# Interface mutations in a minibinder against the protease Prp

The target is the ribosomal processing cysteine protease Prp from Peptoniphilaceae.

Target sequence: MVEVTLYREDDLYFGFSSKGHADYGDSEYDIVCAGVSILTQTLYFQAINNLGIAEGDIYDEQDSGYLKVVFKNKSDYIKLQDSFLFLIEGLSLLEKNYSEHVMLKVDNNSQEVG

Starting binder sequence: LMTKEDIRRNMYEAIKRHLMRSYGYSPEDAEDAIDEMFDRVDEIEDAREFFEAVLEELIEYLRR

A model of the two together, with the target as the first chain:
Amino acid sequence: MVEVTLYREDDLYFGFSSKGHADYGDSEYDIVCAGVSILTQTLYFQAINNLGIAEGDIYDEQDSGYLKVVFKNKSDYIKLQDSFLFLIEGLSLLEKNYSEHVMLKVDNNSQEVG
Amino acid sequence: LMTKEDIRRNMYEAIKRHLMRSYGYSPEDAEDAIDEMFDRVDEIEDAREFFEAVLEELIEYLRR
Repeated sequence: MVEVTLYREDDLYFGFSSKGHADYGDSEYDIVCAGVSILTQTLYFQAINNLGIAEGDIYDEQDSGYLKVVFKNKSDYIKLQDSFLFLIEGLSLLEKNYSEHVMLKVDNNSQEVG
Repeated sequence: LMTKEDIRRNMYEAIKRHLMRSYGYSPEDAEDAIDEMFDRVDEIEDAREFFEAVLEELIEYLRR
């Protein structure tokens, strides 16, 4: 199971976390992990390549089976919304096709900081 | 707004990185695989439809 949590404050998305565990020999789990990895990396590349957000303005944390990304500057939230909507749409498609392997959650009024 | 060209570029880069890191692809083999995926859906002009189509192609490709 891969759990993706989207962080939201005042109706604006500003980050996410992804938590999963290794499941050797489960090909659907591997596909879901690939999909989540690619979708989250696409959002990251959009932020730095097209939205002009500096890597120093992005908090990222990576640990065994865990990834967290939080955008530090609230002034960046508005321009990130379309990118987050694409991420959510892709994650929802994965959840629809692989509901046993992915769970999408939204944490409203998050106090997460980077 | 995220355009089709933004999606193409950024998803290309993300998929390439994943194939190389997790599946051991050479850069050239990763690029060939991605080109094949994108060619099948490149006629889609709407950015959101293109995004979803690429993801579906990726899923199909990885099932093989």

All structures and binding outcomes described here are computed predictions rather than measurements.

## 1. N10S

N10S is expected to strengthen the complex with the target. In the binder's first helix, Asn10 hydrogen-bonds to target Gln46, Asn49 and Asn50. Serine keeps the bonds to Gln46 and Asn50 with a shorter side chain, which may fit more easily. This mutant becomes the baseline, the design on which further mutations are made.

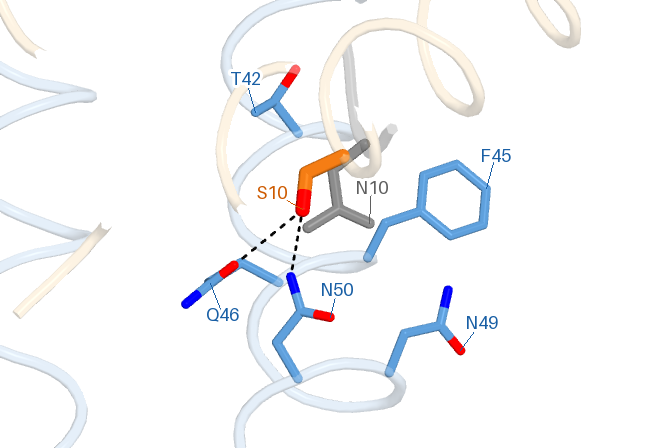
N10S beside target Gln46, Asn49 and Asn50, with the old side chain gray, the new one orange and target residues blue. Only one of the repeated predictions is pictured each time, with dashes for its possible hydrogen bonds; some don't hold up in repeat predictions, and the text doesn't count them.

## 2. S10Q

For S10Q, the predicted verdict is much worse binding. No reliable placement of the binder emerges, so the new contacts are unknown. Glutamine may be too long for the space where serine bonds to target Gln46 and Asn50. Ser10 stays.

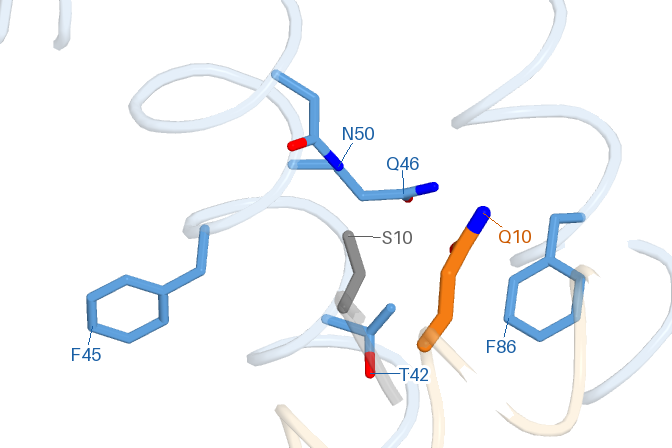
S10Q near target Phe45, Gln46 and Asn50.

## 3. I7V, S10N, R17W, F51V

The modelled affinity conferred by I7V, S10N, R17W and F51V trails that of the baseline. In the binder's third helix, Val51 still meets target Phe86 but lacks the ring that reached Leu39 and Gly90. Binder Trp17 only grazes target Gln41, whereas arginine lay against both Gln41 and Phe45. Reduced packing is a plausible cause, and the set is dropped.

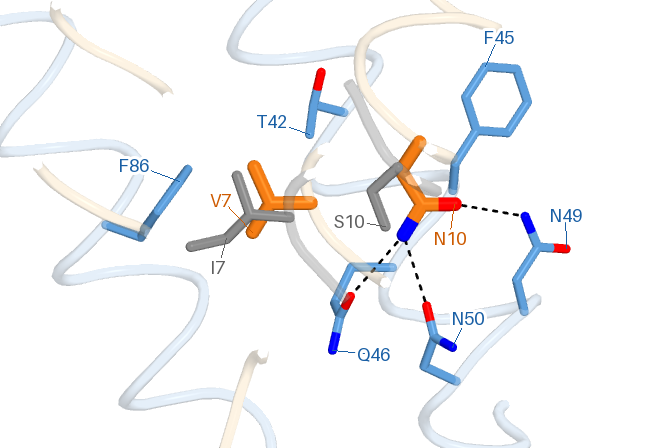
S10N and I7V with target Gln46, Asn50 and Phe86.

## 4. D6N, E13Q, I15V, L62I

The mutant carrying D6N, E13Q, I15V and L62I is predicted to bind far less avidly than the baseline. Binder Gln13 gains a hydrogen bond to target Asn49, but Ile62 loses leucine's faint contact with target Ile31 and Ala34. The backbone bond from binder Met2 to target Asp82 also disappears. No single mutation can be blamed, and none is kept.

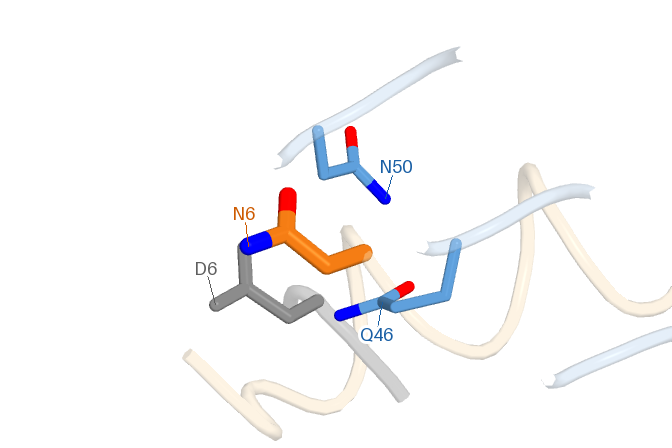
D6N beside target Gln46 and Asn50.

## 5. E13Q, S22E

E13Q with S22E is expected to make a better binder. Binder Gln13 remains against target Phe45 and adds a hydrogen bond to Asn49; its amide can donate such bonds, as a carboxylate cannot. Binder residue 22 makes no lasting contact before or after, so Gln13 offers the readier explanation, although its effect is not isolated. Both mutations enter the baseline.

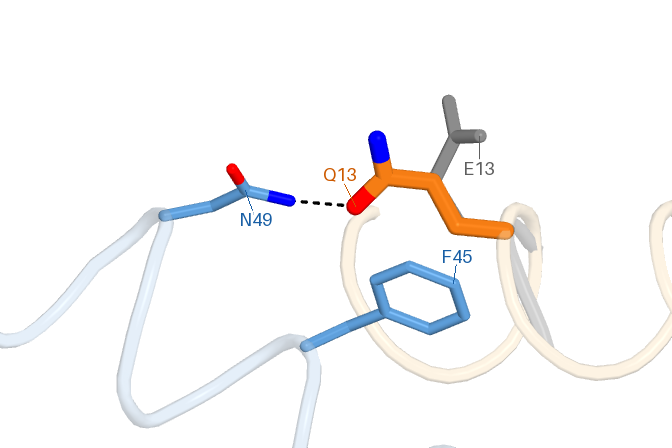
E13Q beside target Phe45 and Asn49.

## 6. E52L

E52L is expected to strengthen the complex. Glu52, in the binder's third helix, holds a negative charge close to target Glu89. Leucine still rests against target Glu89 and Leu93, presumably relieving repulsion while offering a nonpolar surface. The mutation is kept, even though binder Ser10 loses its hydrogen bonds to the target in this model.

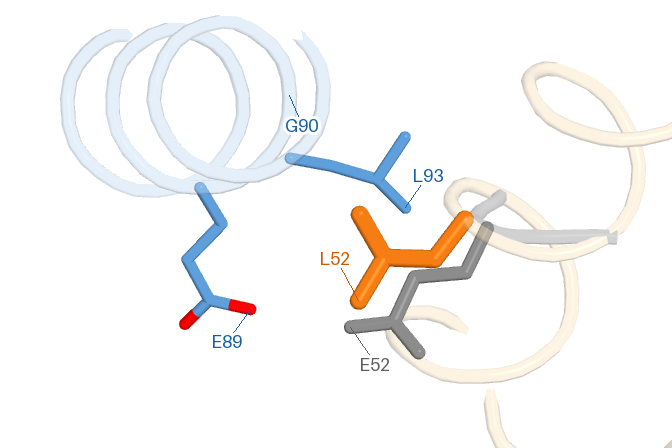
E52L with target Glu89, Gly90 and Leu93.

## 7. R9Y, H18F, A47P, I59L

For R9Y, H18F, A47P and I59L together, the computed verdict is improved binding. Binder Tyr9 exchanges arginine's hydrogen bond to target Asn50 for packing against Asn49. Binder Phe18 gives up histidine's bond to target Ser37 but stays on Ala34 and Ile38, whose nonpolar side chains may suit it better. Binder Pro47 retains target Phe86, while Leu59 retains target Leu94 and Tyr98 and leaves Ile31. All four are carried forward and share the credit.

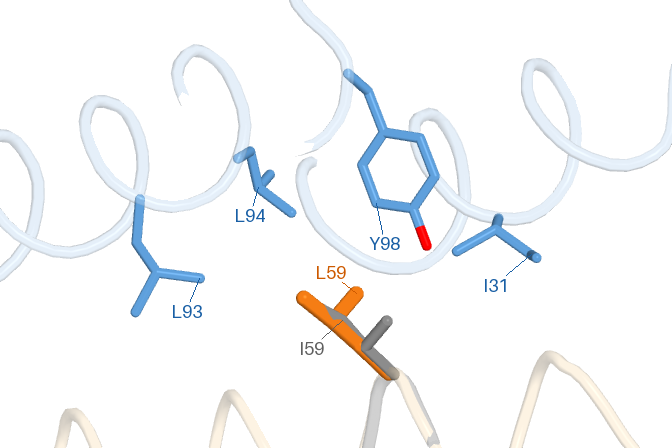
I59L among target Ile31, Leu93, Leu94 and Tyr98.

## 8. L1I

The predicted affinity conferred by L1I roughly equals that of the baseline. At the binder's N-terminus, either isomer merely brushes target Asp82, so its shape probably matters little. Leu1 stays.

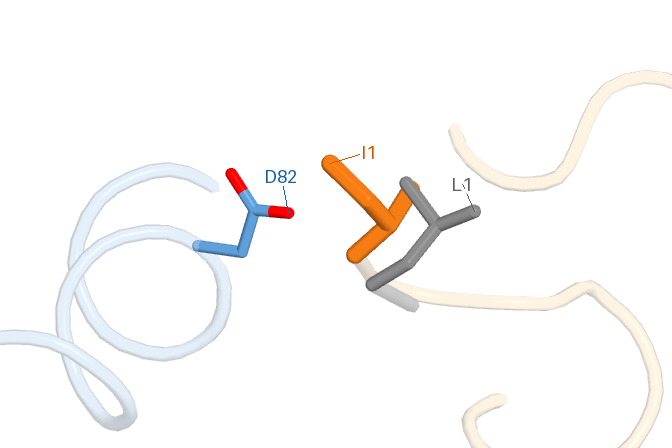
L1I near target Asp82.

## 9. L1P, F51Y, E56A, L58Y

The mutant combining L1P, F51Y, E56A and L58Y is expected to bind far less avidly than the baseline. Its position on the target is too uncertain to assign contacts. In the baseline, binder Phe51 sits against target Leu39, Phe86 and Gly90, and binder Leu58 against target Ile38. Tyrosines might crowd these nonpolar sites or bury an unpaired hydroxyl. The set is discarded.

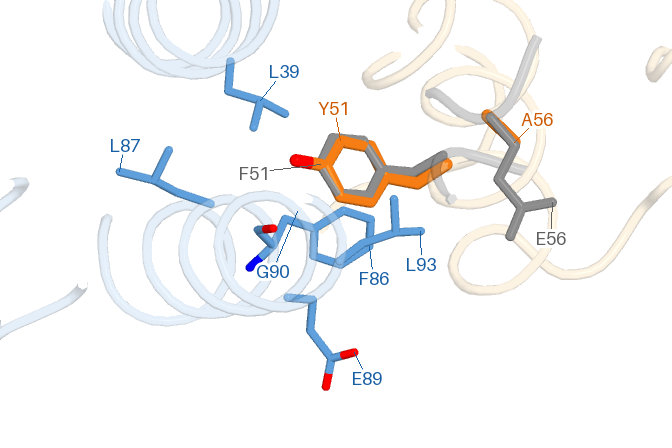
F51Y and E56A, laid onto the baseline's pose, with target Leu39, Phe86, Gly90 and Leu93.

## 10. A14V, L55I

A14V with L55I is predicted to make a much worse binder. Binder Ala14 nestles among target Ile38, Gln41, Thr42 and Phe45, and the larger valine loses Thr42. Binder Ile55 keeps target Leu39 and Leu93 but loses Gly90. Both new side chains branch close to the backbone, which may hinder close helix packing. Neither is adopted.

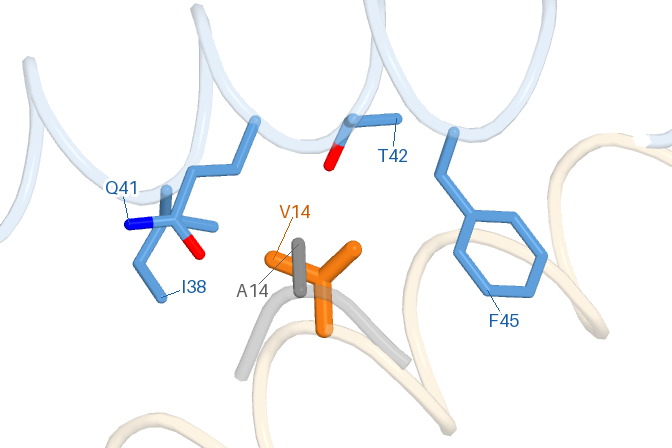
A14V among target Ile38, Gln41, Thr42 and Phe45.

## 11. S10N, F51M, L58I, L62F

S10N, F51M, L58I and L62F are expected to leave the complex about as stable as before. Binder Asn10 adds a hydrogen bond to target Asn49, while binder Met51 and Phe62 lose target Leu39 and Ile31, respectively. Binder Ile58 still covers target Ile38. Gains and losses may cancel, and the baseline stands.

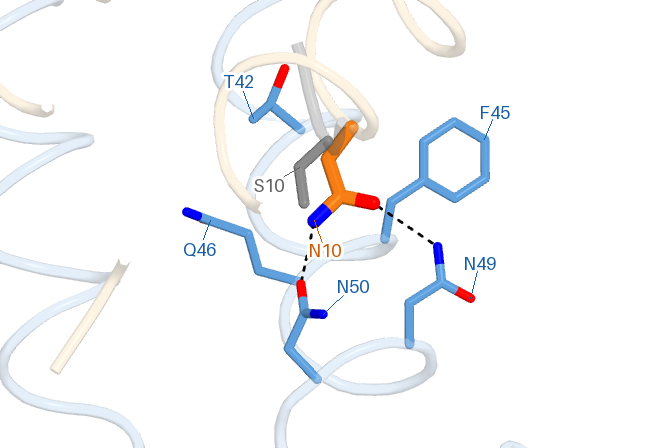
S10N with target Phe45, Gln46, Asn49 and Asn50.

## 12. D6E

For D6E, the predicted verdict is steady binding. Both acids lie against target Asn50 and share a backbone hydrogen bond with it, which may explain why the added length matters little. The binder keeps Asp6.

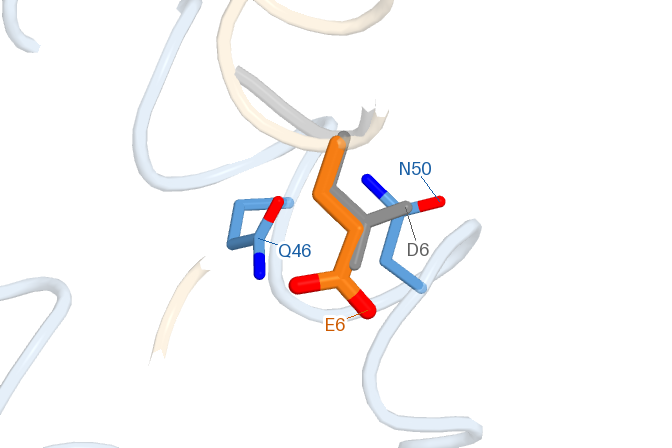
D6E beside target Gln46 and Asn50.

## 13. M2N, L62I

The computed affinity conferred by M2N and L62I falls far below that of the baseline. Met2, in the binder's opening loop, lies across target Gln46, Asp82, Ser83 and Phe86. Asparagine hydrogen-bonds to the first three, but such bonds compete with water and may not repay the lost packing. Binder Ile62 also retreats from target Ile31 and Ala34, so either mutation could be responsible. Both are dropped.

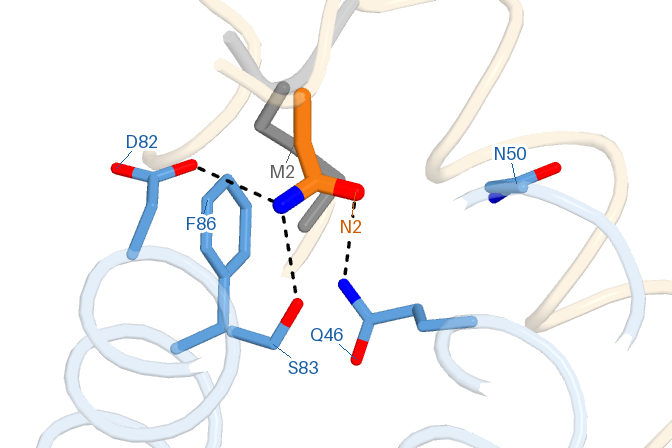
M2N among target Gln46, Asp82, Ser83 and Phe86.

## 14. F18Y, L55F, E56N, L58I

The mutant with F18Y, L55F, E56N and L58I is predicted to bind less avidly than the baseline. Binder Phe55 newly reaches target Gly35 and Leu94, and Tyr18 reaches target Ser37. However, binder Ala14, Ile15 and Phe51 lose target Phe45, Ile38 and Gly90, respectively. The added bulk may prop the helices away from the target. The baseline is retained.

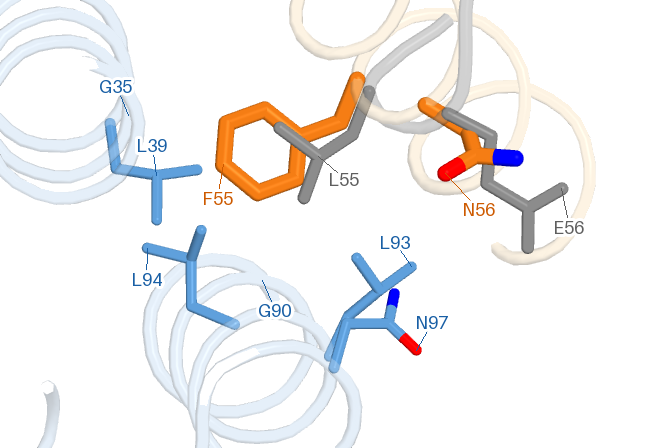
L55F and E56N with target Gly35, Leu39, Leu93, Leu94 and Asn97.

## 15. R17M

R17M is predicted to be a neutral change. Binder Arg17 hydrogen-bonds to target Gln41 and leans on Phe45, whereas methionine simply rests against Gln41. The charge and hydrogen bond therefore seem dispensable, though Arg17 stays.

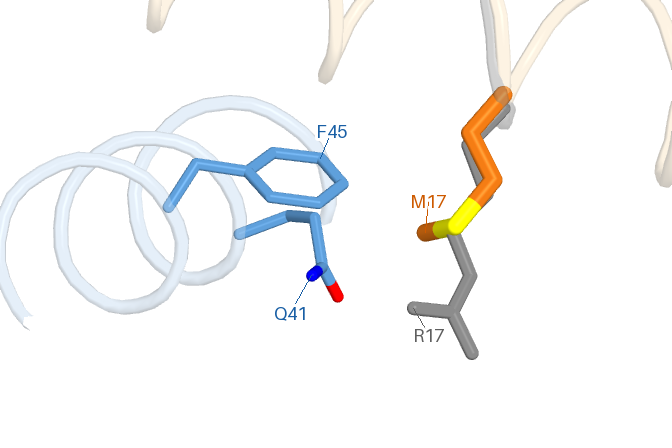
R17M beside target Gln41 and Phe45.

## 16. M11N, R17F, P47Y, R63S

M11N, R17F, P47Y and R63S are expected to weaken the complex greatly. Binder Ser63 loses arginine's hydrogen bond to target Tyr98 and scarcely reaches Ile31, while binder Phe17 loses the bond to target Gln41. A new bond from binder Asn11 to target Thr42 apparently cannot compensate. None is carried forward.

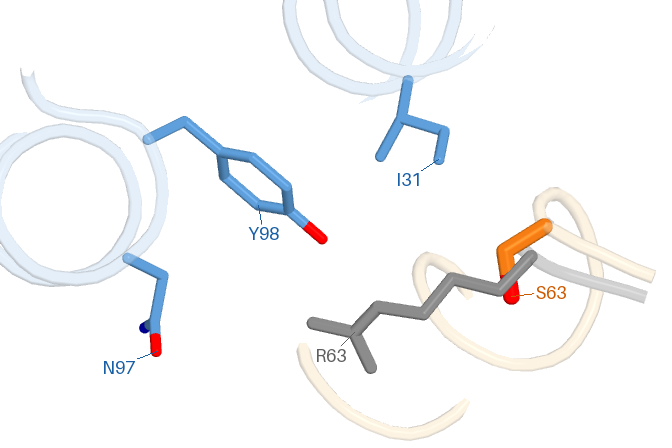
R63S near target Ile31, Asn97 and Tyr98.

## 17. D6E, Q13E, F18Q, L52A

For D6E, Q13E, F18Q and L52A, the modelled verdict is much worse binding. Binder Ala52 loses target Glu89 and only skims Leu93. Binder Gln18 trades packing on target Ala34 for a hydrogen bond to Ser37, while binder Glu13 stays against target Phe45. Since D6E alone is about neutral, lost nonpolar contact is a plausible cause. The baseline is unchanged.

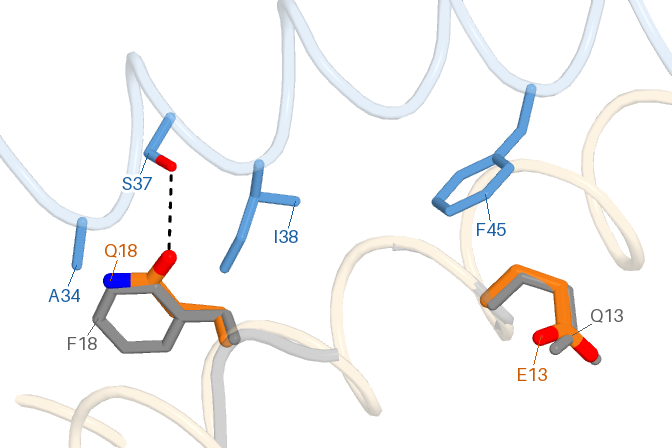
F18Q and Q13E with target Ala34, Ser37, Ile38 and Phe45.

## The final design and what Prp wants from a binder

The best design overall is mutant 7, which carries R9Y, N10S, E13Q, H18F, S22E, A47P, E52L and I59L. It is predicted to bind far better than the starting design, and its interface is modelled with confidence.

Final binder sequence: LMTKEDIRYSMYQAIKRFLMREYGYSPEDAEDAIDEMFDRVDEIEDPREFFLAVLEELLEYLRR

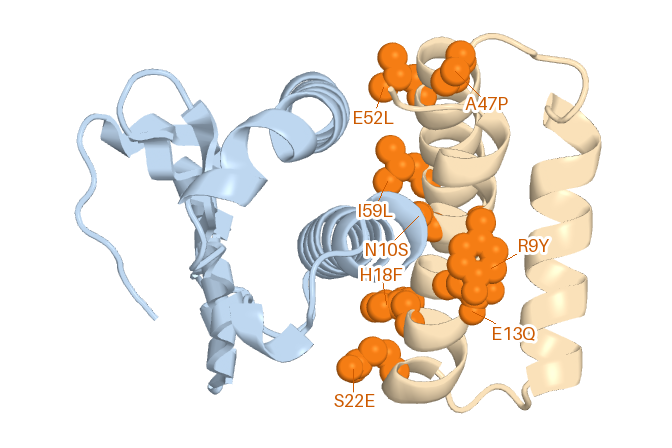
The final complex, with the target pale blue, the binder pale orange and side chains that differ from the start as orange spheres.

The predictions favor two binder helices laid against a largely nonpolar surface. On the first helix, they favor a small Ala14 against target Ile38 and Thr42, and a nonpolar Phe18 over target Ala34. Near target Gln46, Asn49 and Asn50, they prefer uncharged polar groups, namely the binder's short Ser10 and, less certainly, Gln13.

On the third helix, they favor hydrophobic side chains at binder positions 51, 52, 55, 58, 59 and 62, covering target Ile31, Ile38, Leu39, Phe86, Leu93 and Leu94. At the ends of the interface, binder Met2 against target Phe86 and binder Arg63 bonded to target Tyr98 appear worth preserving.

The clearest things to avoid, each tested alone, are glutamine at binder position 10 and a negative charge at position 52, opposite target Glu89. Combined mutants also caution against branching near the backbone at binder positions 14, 55 and 62, extra bulk at 55, small side chains at 51 and 52, and trading nonpolar packing for hydrogen bonds.